The binder covers a stretch of β-sheet on adenosylmethionine decarboxylase from the TACK group, pairing its first strand with an exposed target strand and laying its second helix across the sheet's face. All structures and outcomes here are computed, not measured.

Target sequence: MNSEIRPKEVQIIAELYDVTEKEILDSPELMRKFLLEVAGAASEGAFHVHVHEFEPYGLSGFLMTGDGYVAIHTWPEHCYATVNIVSFSNPEWPWTVYKVVAGLLKPRQQNAVEIKSGLDFS

Starting minibinder, 79 residues: QNLFLRVVITRPDGSERVLEGPVPNEEALLAFVERLVERFIDSEDIPSVISLLYKLASIVKDPEIKQEIRELIERLESQ

Here is the predicted structure of the unmutated complex.
Amino acid sequence: MNSEIRPKEVQIIAELYDVTEKEILDSPELMRKFLLEVAGAASEGAFHVHVHEFEPYGLSGFLMTGDGYVAIHTWPEHCYATVNIVSFSNPEWPWTVYKVVAGLLKPRQQNAVEIKSGLDFS
Amino acid sequence: QNLFLRVVITRPDGSERVLEGPVPNEEALLAFVERLVERFIDSEDIPSVISLLYKLASIVKDPEIKQEIRELIERLESQ
């Protein structure tokens, strides 16, 4: 077994293209419902949700949990979203959450980079 | 700067293209980027590769390495 170095932080930065559940991208009510579904699937404790509307379109949605946080930013006119997911306590949490997010939004194409950092302190 | 990176491109058919590995310094980040470009040469992946390179360039502090990544981006954009 490789000697395991534990990261202090794991972050996923992702892009979702041609989101087929496109109504979620421009409805504050549907975005809030989406974030509550993500919380229910990925969080066992307290969480907070906030949605911010932009003019003329687009939303930012935020989910904060004990394991980490999610930010989503949308461009409904392009059926496009960016997603940032961060955990400082559970290195598996970001991919677990990302799979839920992608499964609910159903993009036709997506890319992600996972960055594990803070490796020098274990 | 000591990182571990995992890049995933998911195509419309659900297939995944993955590259991962340790990145102990910014020279290793450039090598990782070069591997990413070489691995993901299909035309349908190029827009995702360009976007990922912009993201990776944003975490580089060394201006020469950042410029090398930008030159790779320019080469991809000219195709």
């Amino acid at each position: 077994m490789n000697s395991e170095i534990r990261p202090k932080e794991v972050q996923i930065i992702a892009e979702l293209y041609d989101v087929t559940e496109k109504e979620i991208l421009d409805s504050p009510e549907l975005m809030r419902k989406f974030l509550l579904e993500v919380a229910g699937a990925a969080s066992e404790g307290a969480f907070h949700v906030h949605v911010h509307e932009f003019e003329p379109y687009g939303l930012s949605g935020f989910l904060m949990t004990g394991d980490g946080y999610v930010a989503i930013h949308t461009w409904p006119e392009h059926c496009y979203a960016t997603v940032n997911i961060v955990s400082f306590s559970n290195p598996e949490w970001p991919w677990t959450v990302y799979k839920v997010v992608a499964g609910l939004l159903k993009p036709r194409q997506q890319n992600a980079v996972e960055i594990k950092s803070g490796l020098d302190f274990s | 700067q000591n990182l571990f990176l995992r890049v995933v491109i998911t195509r419309p058919d659900g297939s995944e293209r993955v590259l991962e590995g340790p990145v102990p310094n910014e020279e290793a980040l450039l090598a990782f980027v070069e591997r990413l470009v070489e691995r993901f040469i299909d035309s349908e992946d190029i827009p995702s590769v360009i976007s990922l390179l912009y993201k990776l360039a944003s975490i580089v502090k060394d201006p020469e390495i950042k410029q090398e990544i930008r030159e790779l981006i320019e080469r991809l954009e000219s195709q």

Each variant edits the incumbent, the best binder so far, and is compared with it. Edits carry forward only where stated.

## Variant 1

What does R6→Y do in the binder's first strand?

Prediction: It is strongly disfavored by the calculation. Binder R6 shares a backbone hydrogen bond with target E114, while the tyrosine variant cannot be placed reliably, leaving the cause unclear.

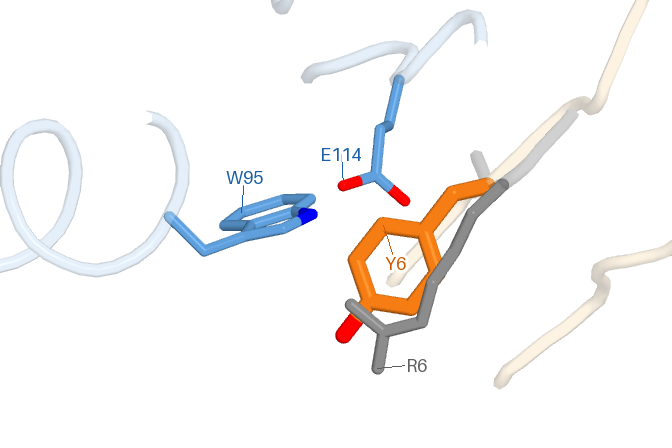
R6→Y overlaid on the incumbent's pose, with the old side chain gray, the new orange, and target W95 and E114 blue. These views use one predicted model apiece and draw its polar contacts as dashes; the description keeps to bonds found in a majority of the models.

## Variant 2

How do P12→N in a loop and I59→V in the second helix fare together?

Prediction: The pair is predicted to be deleterious. Asparagine turns a glancing contact with target R108 into packing and a backbone hydrogen bond, but the shorter valine loses a light touch on target I115. Neither effect is isolated here.

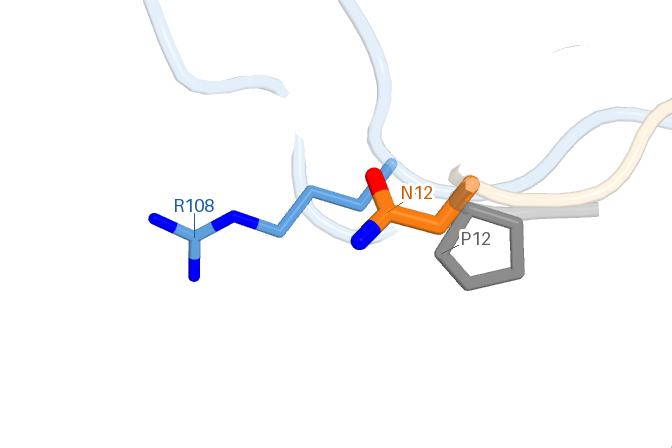
P12→N beside target R108.

## Variant 3

What follows from L3→V in the first strand with S48→V in the second helix?

Prediction: The calculation heavily disfavors them. Binder V3 still meets target I115 and S117, but V48 lacks the hydroxyl that bonded to target N111. Packing of binder N2 against target L119 and binder L52 against target V113 also disappears. Either edit could be responsible.

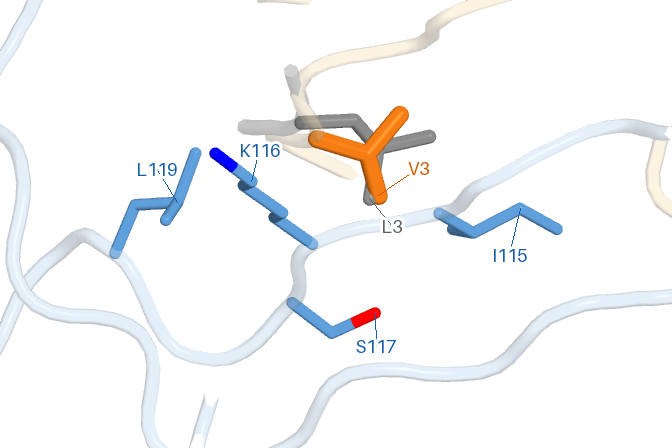
L3→V among target I115, K116, S117 and L119.

## Variant 4

What about L5→F in the first strand with E44→Y in a loop?

Prediction: This combination is predicted to be highly deleterious. Phenylalanine rests against target I115 as leucine did, and binder position 44, previously without steady contact, grazes target Q109. These contacts do not explain the drop.

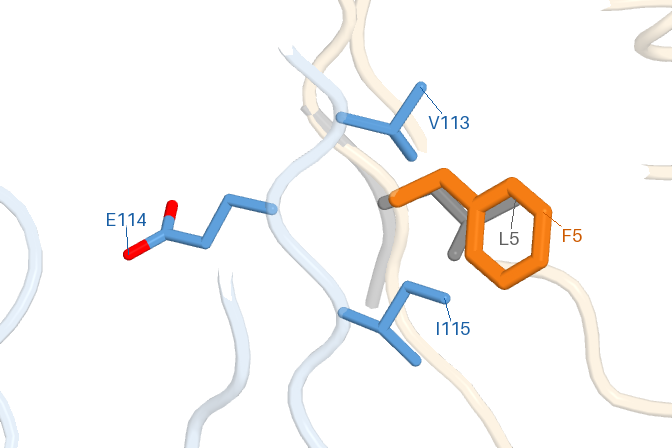
L5→F near target V113, E114 and I115.

## Variant 5

How does I9→M affect the first strand?

Prediction: It is disfavored by the calculation. Isoleucine only brushes target Q110 and N111. Methionine settles against N111, but binder S48 and L52 stop packing against target N111 and V113, respectively. The longer side chain may displace the helix.

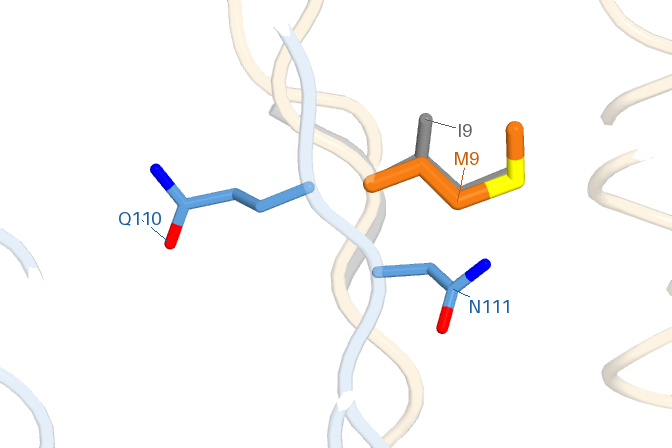
I9→M beside target Q110 and N111.

## Variant 6

What happens with N2→A in the opening loop and V7→P in the first strand?

Prediction: Together they are predicted to be severely deleterious. The original residues contact target L119, D120 and V113; the variant has no reliable placement. Proline lacks a backbone NH and plausibly disrupts the strand, though the edits are not separated.

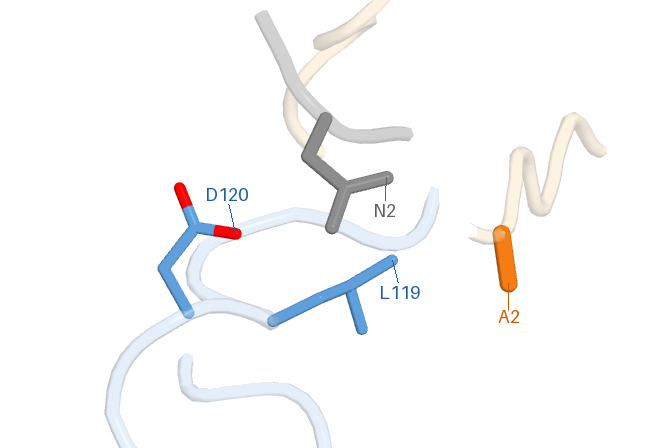
N2→A overlaid on the incumbent's pose near target L119 and D120.

## Variant 7

What does N2→P do in the opening loop?

Prediction: It is predicted to be neutral. Packing against target L119 and a hydrogen bond to target D120 give way to packing against D120, suggesting that this bond is dispensable.

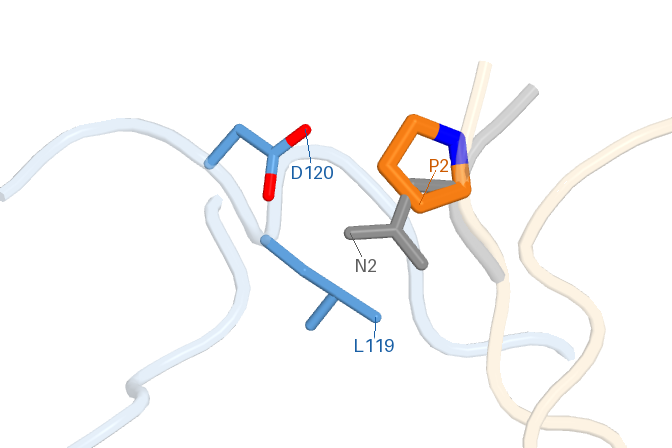
N2→P beside target L119 and D120.

## Variant 8

How does L52→Y fare in the second helix?

Prediction: The calculation strongly disfavors it. Leucine lies against target N111 and V113, whereas tyrosine yields no dependable binding arrangement. Its ring may be too bulky to fit between helix and sheet.

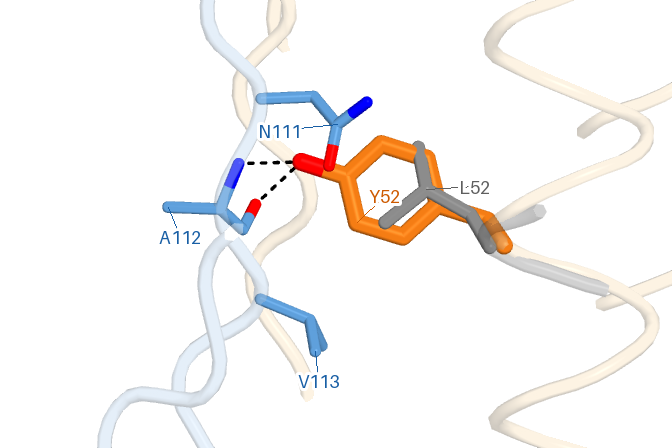
L52→Y near target N111, A112 and V113.

## Variant 9

What is the effect of L3→I in the first strand?

Prediction: The calculation neither favors nor disfavors it. Isoleucine keeps leucine's contacts with target I115 and S117, and binder N2 adds packing against target D120. An equally sized hydrophobic side chain seems sufficient.

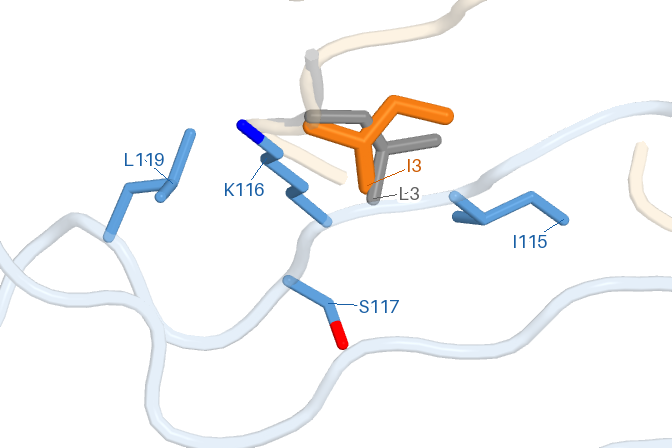
L3→I among target I115, K116, S117 and L119.

## Variant 10

And L5→M, further along that strand?

Prediction: This edit is predicted to be strongly deleterious. Contact with target I115 persists, but binder S48 loses its hydrogen bond to target N111, and binder K55 its salt bridge to target E15. Leucine's shape may help position the helix.

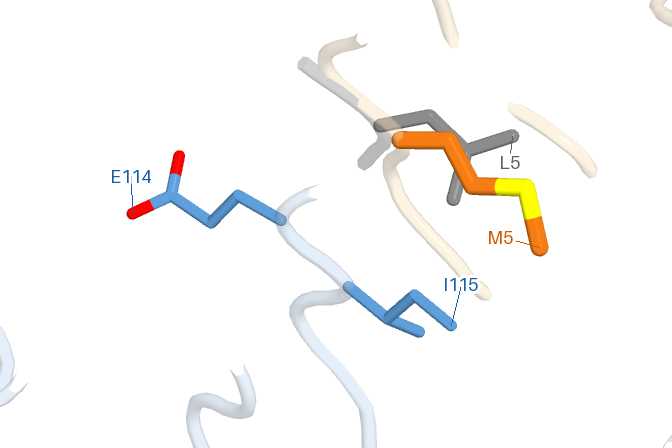
L5→M beside target E114 and I115.

## Variant 11

What comes of F4→Y in the first strand with L52→N in the second helix?

Prediction: The pair is predicted to be beneficial, and both edits enter the incumbent. Tyrosine preserves the packing and backbone bond with target K116. Asparagine still touches target V113, and its amide hydrogen-bonds to target N111, where leucine only packed.

Binder R6 gains packing against target W95 and a salt bridge to target E114, while binder S48's bond to target N111 now involves backbone. A better polar match may contribute, but neither edit can take sole credit.

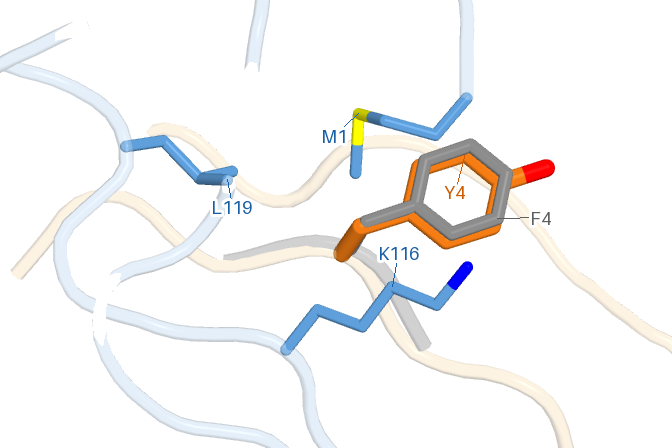
F4→Y near target M1, K116 and L119.

## Variant 12

How does the first strand respond to R6→V?

Prediction: The edit is sharply disfavored by the calculation. Valine keeps the backbone bond and packs against target E114, but forfeits the salt bridge and the contact with target W95. Binder S48 and N52 lose their bonds to target N111, though binder K55 gains one. Arginine's length and charge probably both matter.

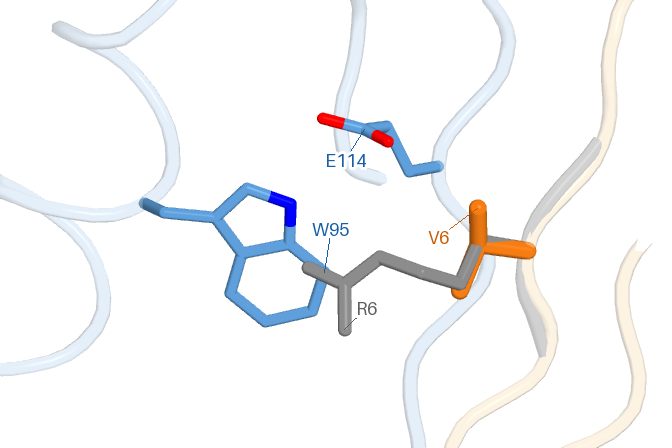
R6→V beside target W95 and E114.

## Variant 13

What does V7→S do next door?

Prediction: It is favored by the calculation and joins the incumbent. Valine packed against target V113, whereas serine merely skims target A112. Binder T10 gains a backbone hydrogen bond to target Q109, and binder P12 settles against target R108.

Binder S48 trades its packing and backbone bond at target N111 for a side-chain bond, and binder Y4 stops packing against target K116. The smaller residue may let the strand's far end seat more closely.

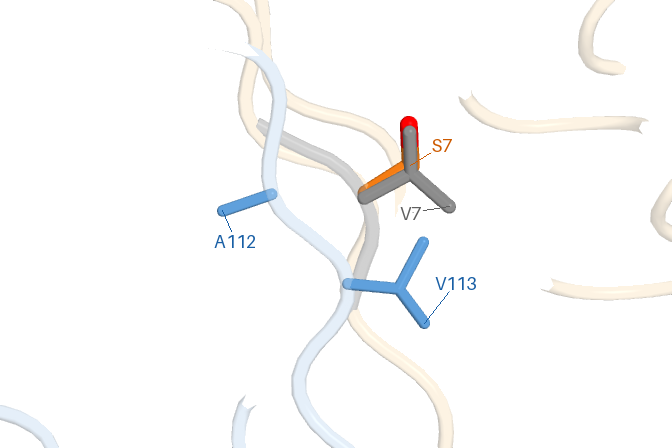
V7→S near target A112 and V113.

## Variant 14

How does the loop edit P12→N fare alone?

Prediction: It is predicted to be neutral. Asparagine retains packing against target R108 and adds a backbone bond to it, while binder R6 loses packing against target E114. An extra hydrogen bond need not improve a design.

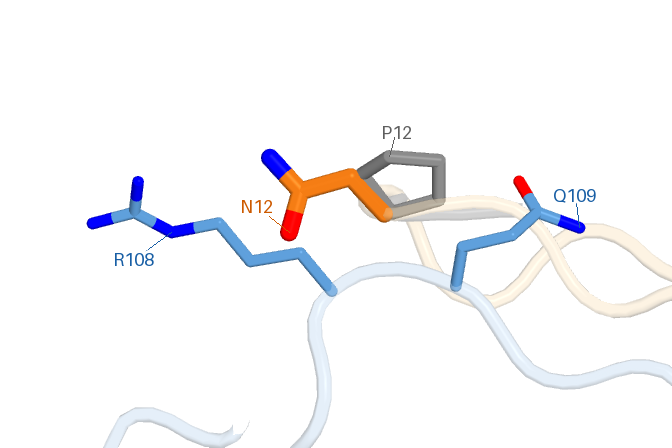
P12→N beside target R108 and Q109.

## Variant 15

What about N2→L in the opening loop?

Prediction: The calculation shows no clear preference. Leucine still touches target L119 but lacks the hydrogen bond to target D120, and binder Y4 loses contact with target M1. This end of the interface again appears tolerant.

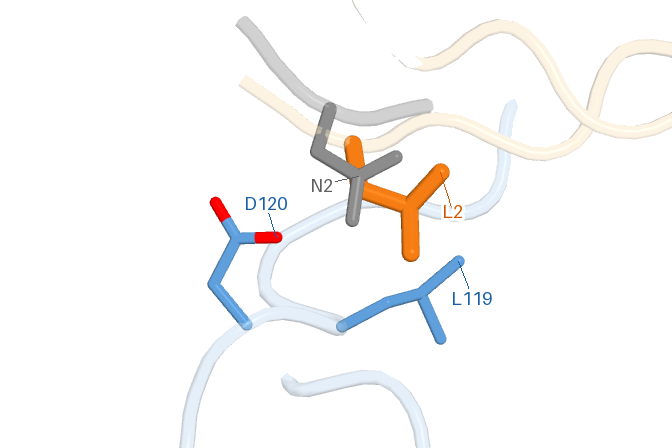
N2→L near target L119 and D120.

## Variant 16

What follows from N52→V in the second helix?

Prediction: It is predicted to be very deleterious. Valine maintains packing against target N111 and V113 but cannot reproduce asparagine's hydrogen bond to the backbone of target A112. Despite some new contacts elsewhere, binder R6 loses its salt bridge to target E114, and binder T10 its bond to target Q109. The amide may help align the whole interface.

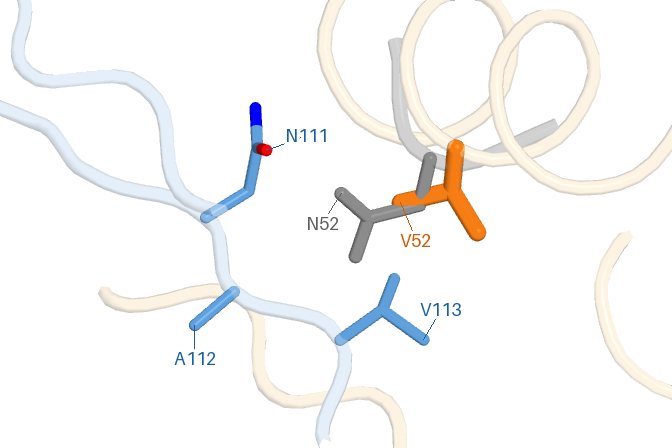
N52→V among target N111, A112 and V113.

## Variant 17

How do N2→P in the loop and N52→L in the helix fare together?

Prediction: They are disfavored by the calculation. Proline contacts target F121 instead of L119 and D120. Leucine keeps packing against target N111 but loses target V113 and the bond to target A112. Since N2→P was neutral in an earlier incumbent, losing N52 is the likelier cause.

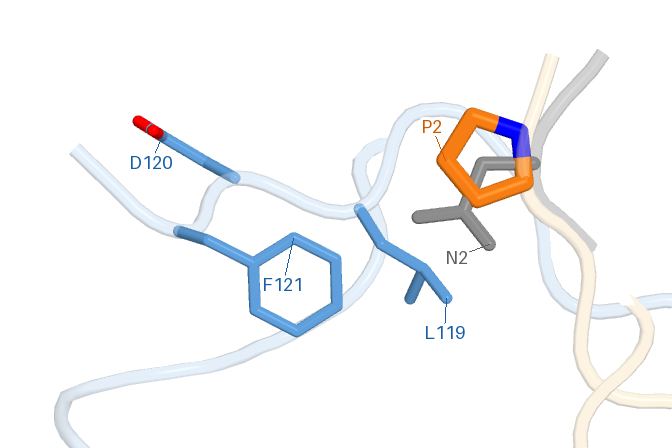
N2→P near target L119, D120 and F121.

## What this target wants

The best design carries F4→Y, V7→S and L52→N. It is strongly favored over the start by the calculation, and its interface is confidently predicted.

Final sequence: QNLYLRSVITRPDGSERVLEGPVPNEEALLAFVERLVERFIDSEDIPSVISNLYKLASIVKDPEIKQEIRELIERLESQ

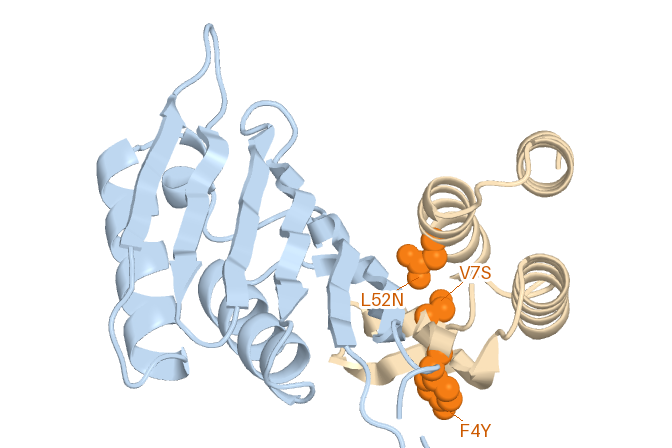
The final complex, with the target pale blue, the binder pale orange and side chains changed from the start as orange spheres.

The predictions favor an unbroken binder strand whose positions 4, 6, 8 and 10 pair with the backbone of target K116, E114, A112 and Q110. Along it, they favor leucine or isoleucine at 3 and leucine at 5 against target I115, arginine at 6 reaching target W95 and E114, and a small serine at 7. Position 4 is aromatic throughout, with no separate evidence for tyrosine over phenylalanine.

On the helix, the favored design offers polar partners: binder S48, S51 and N52 surround target N111, with N52 bonding to the target backbone, and binder K55 pairs with target E15. Binder L56 and I59 cover target V113 and I115. Binder loop positions 2 and 12 tolerate the single edits tried.

The predictions argue against tyrosine or valine at binder positions 6 and 52, and methionine at 5 or 9. Proline at 7, phenylalanine at 5 and valine at 48 are also suspect, though each appears only alongside another edit.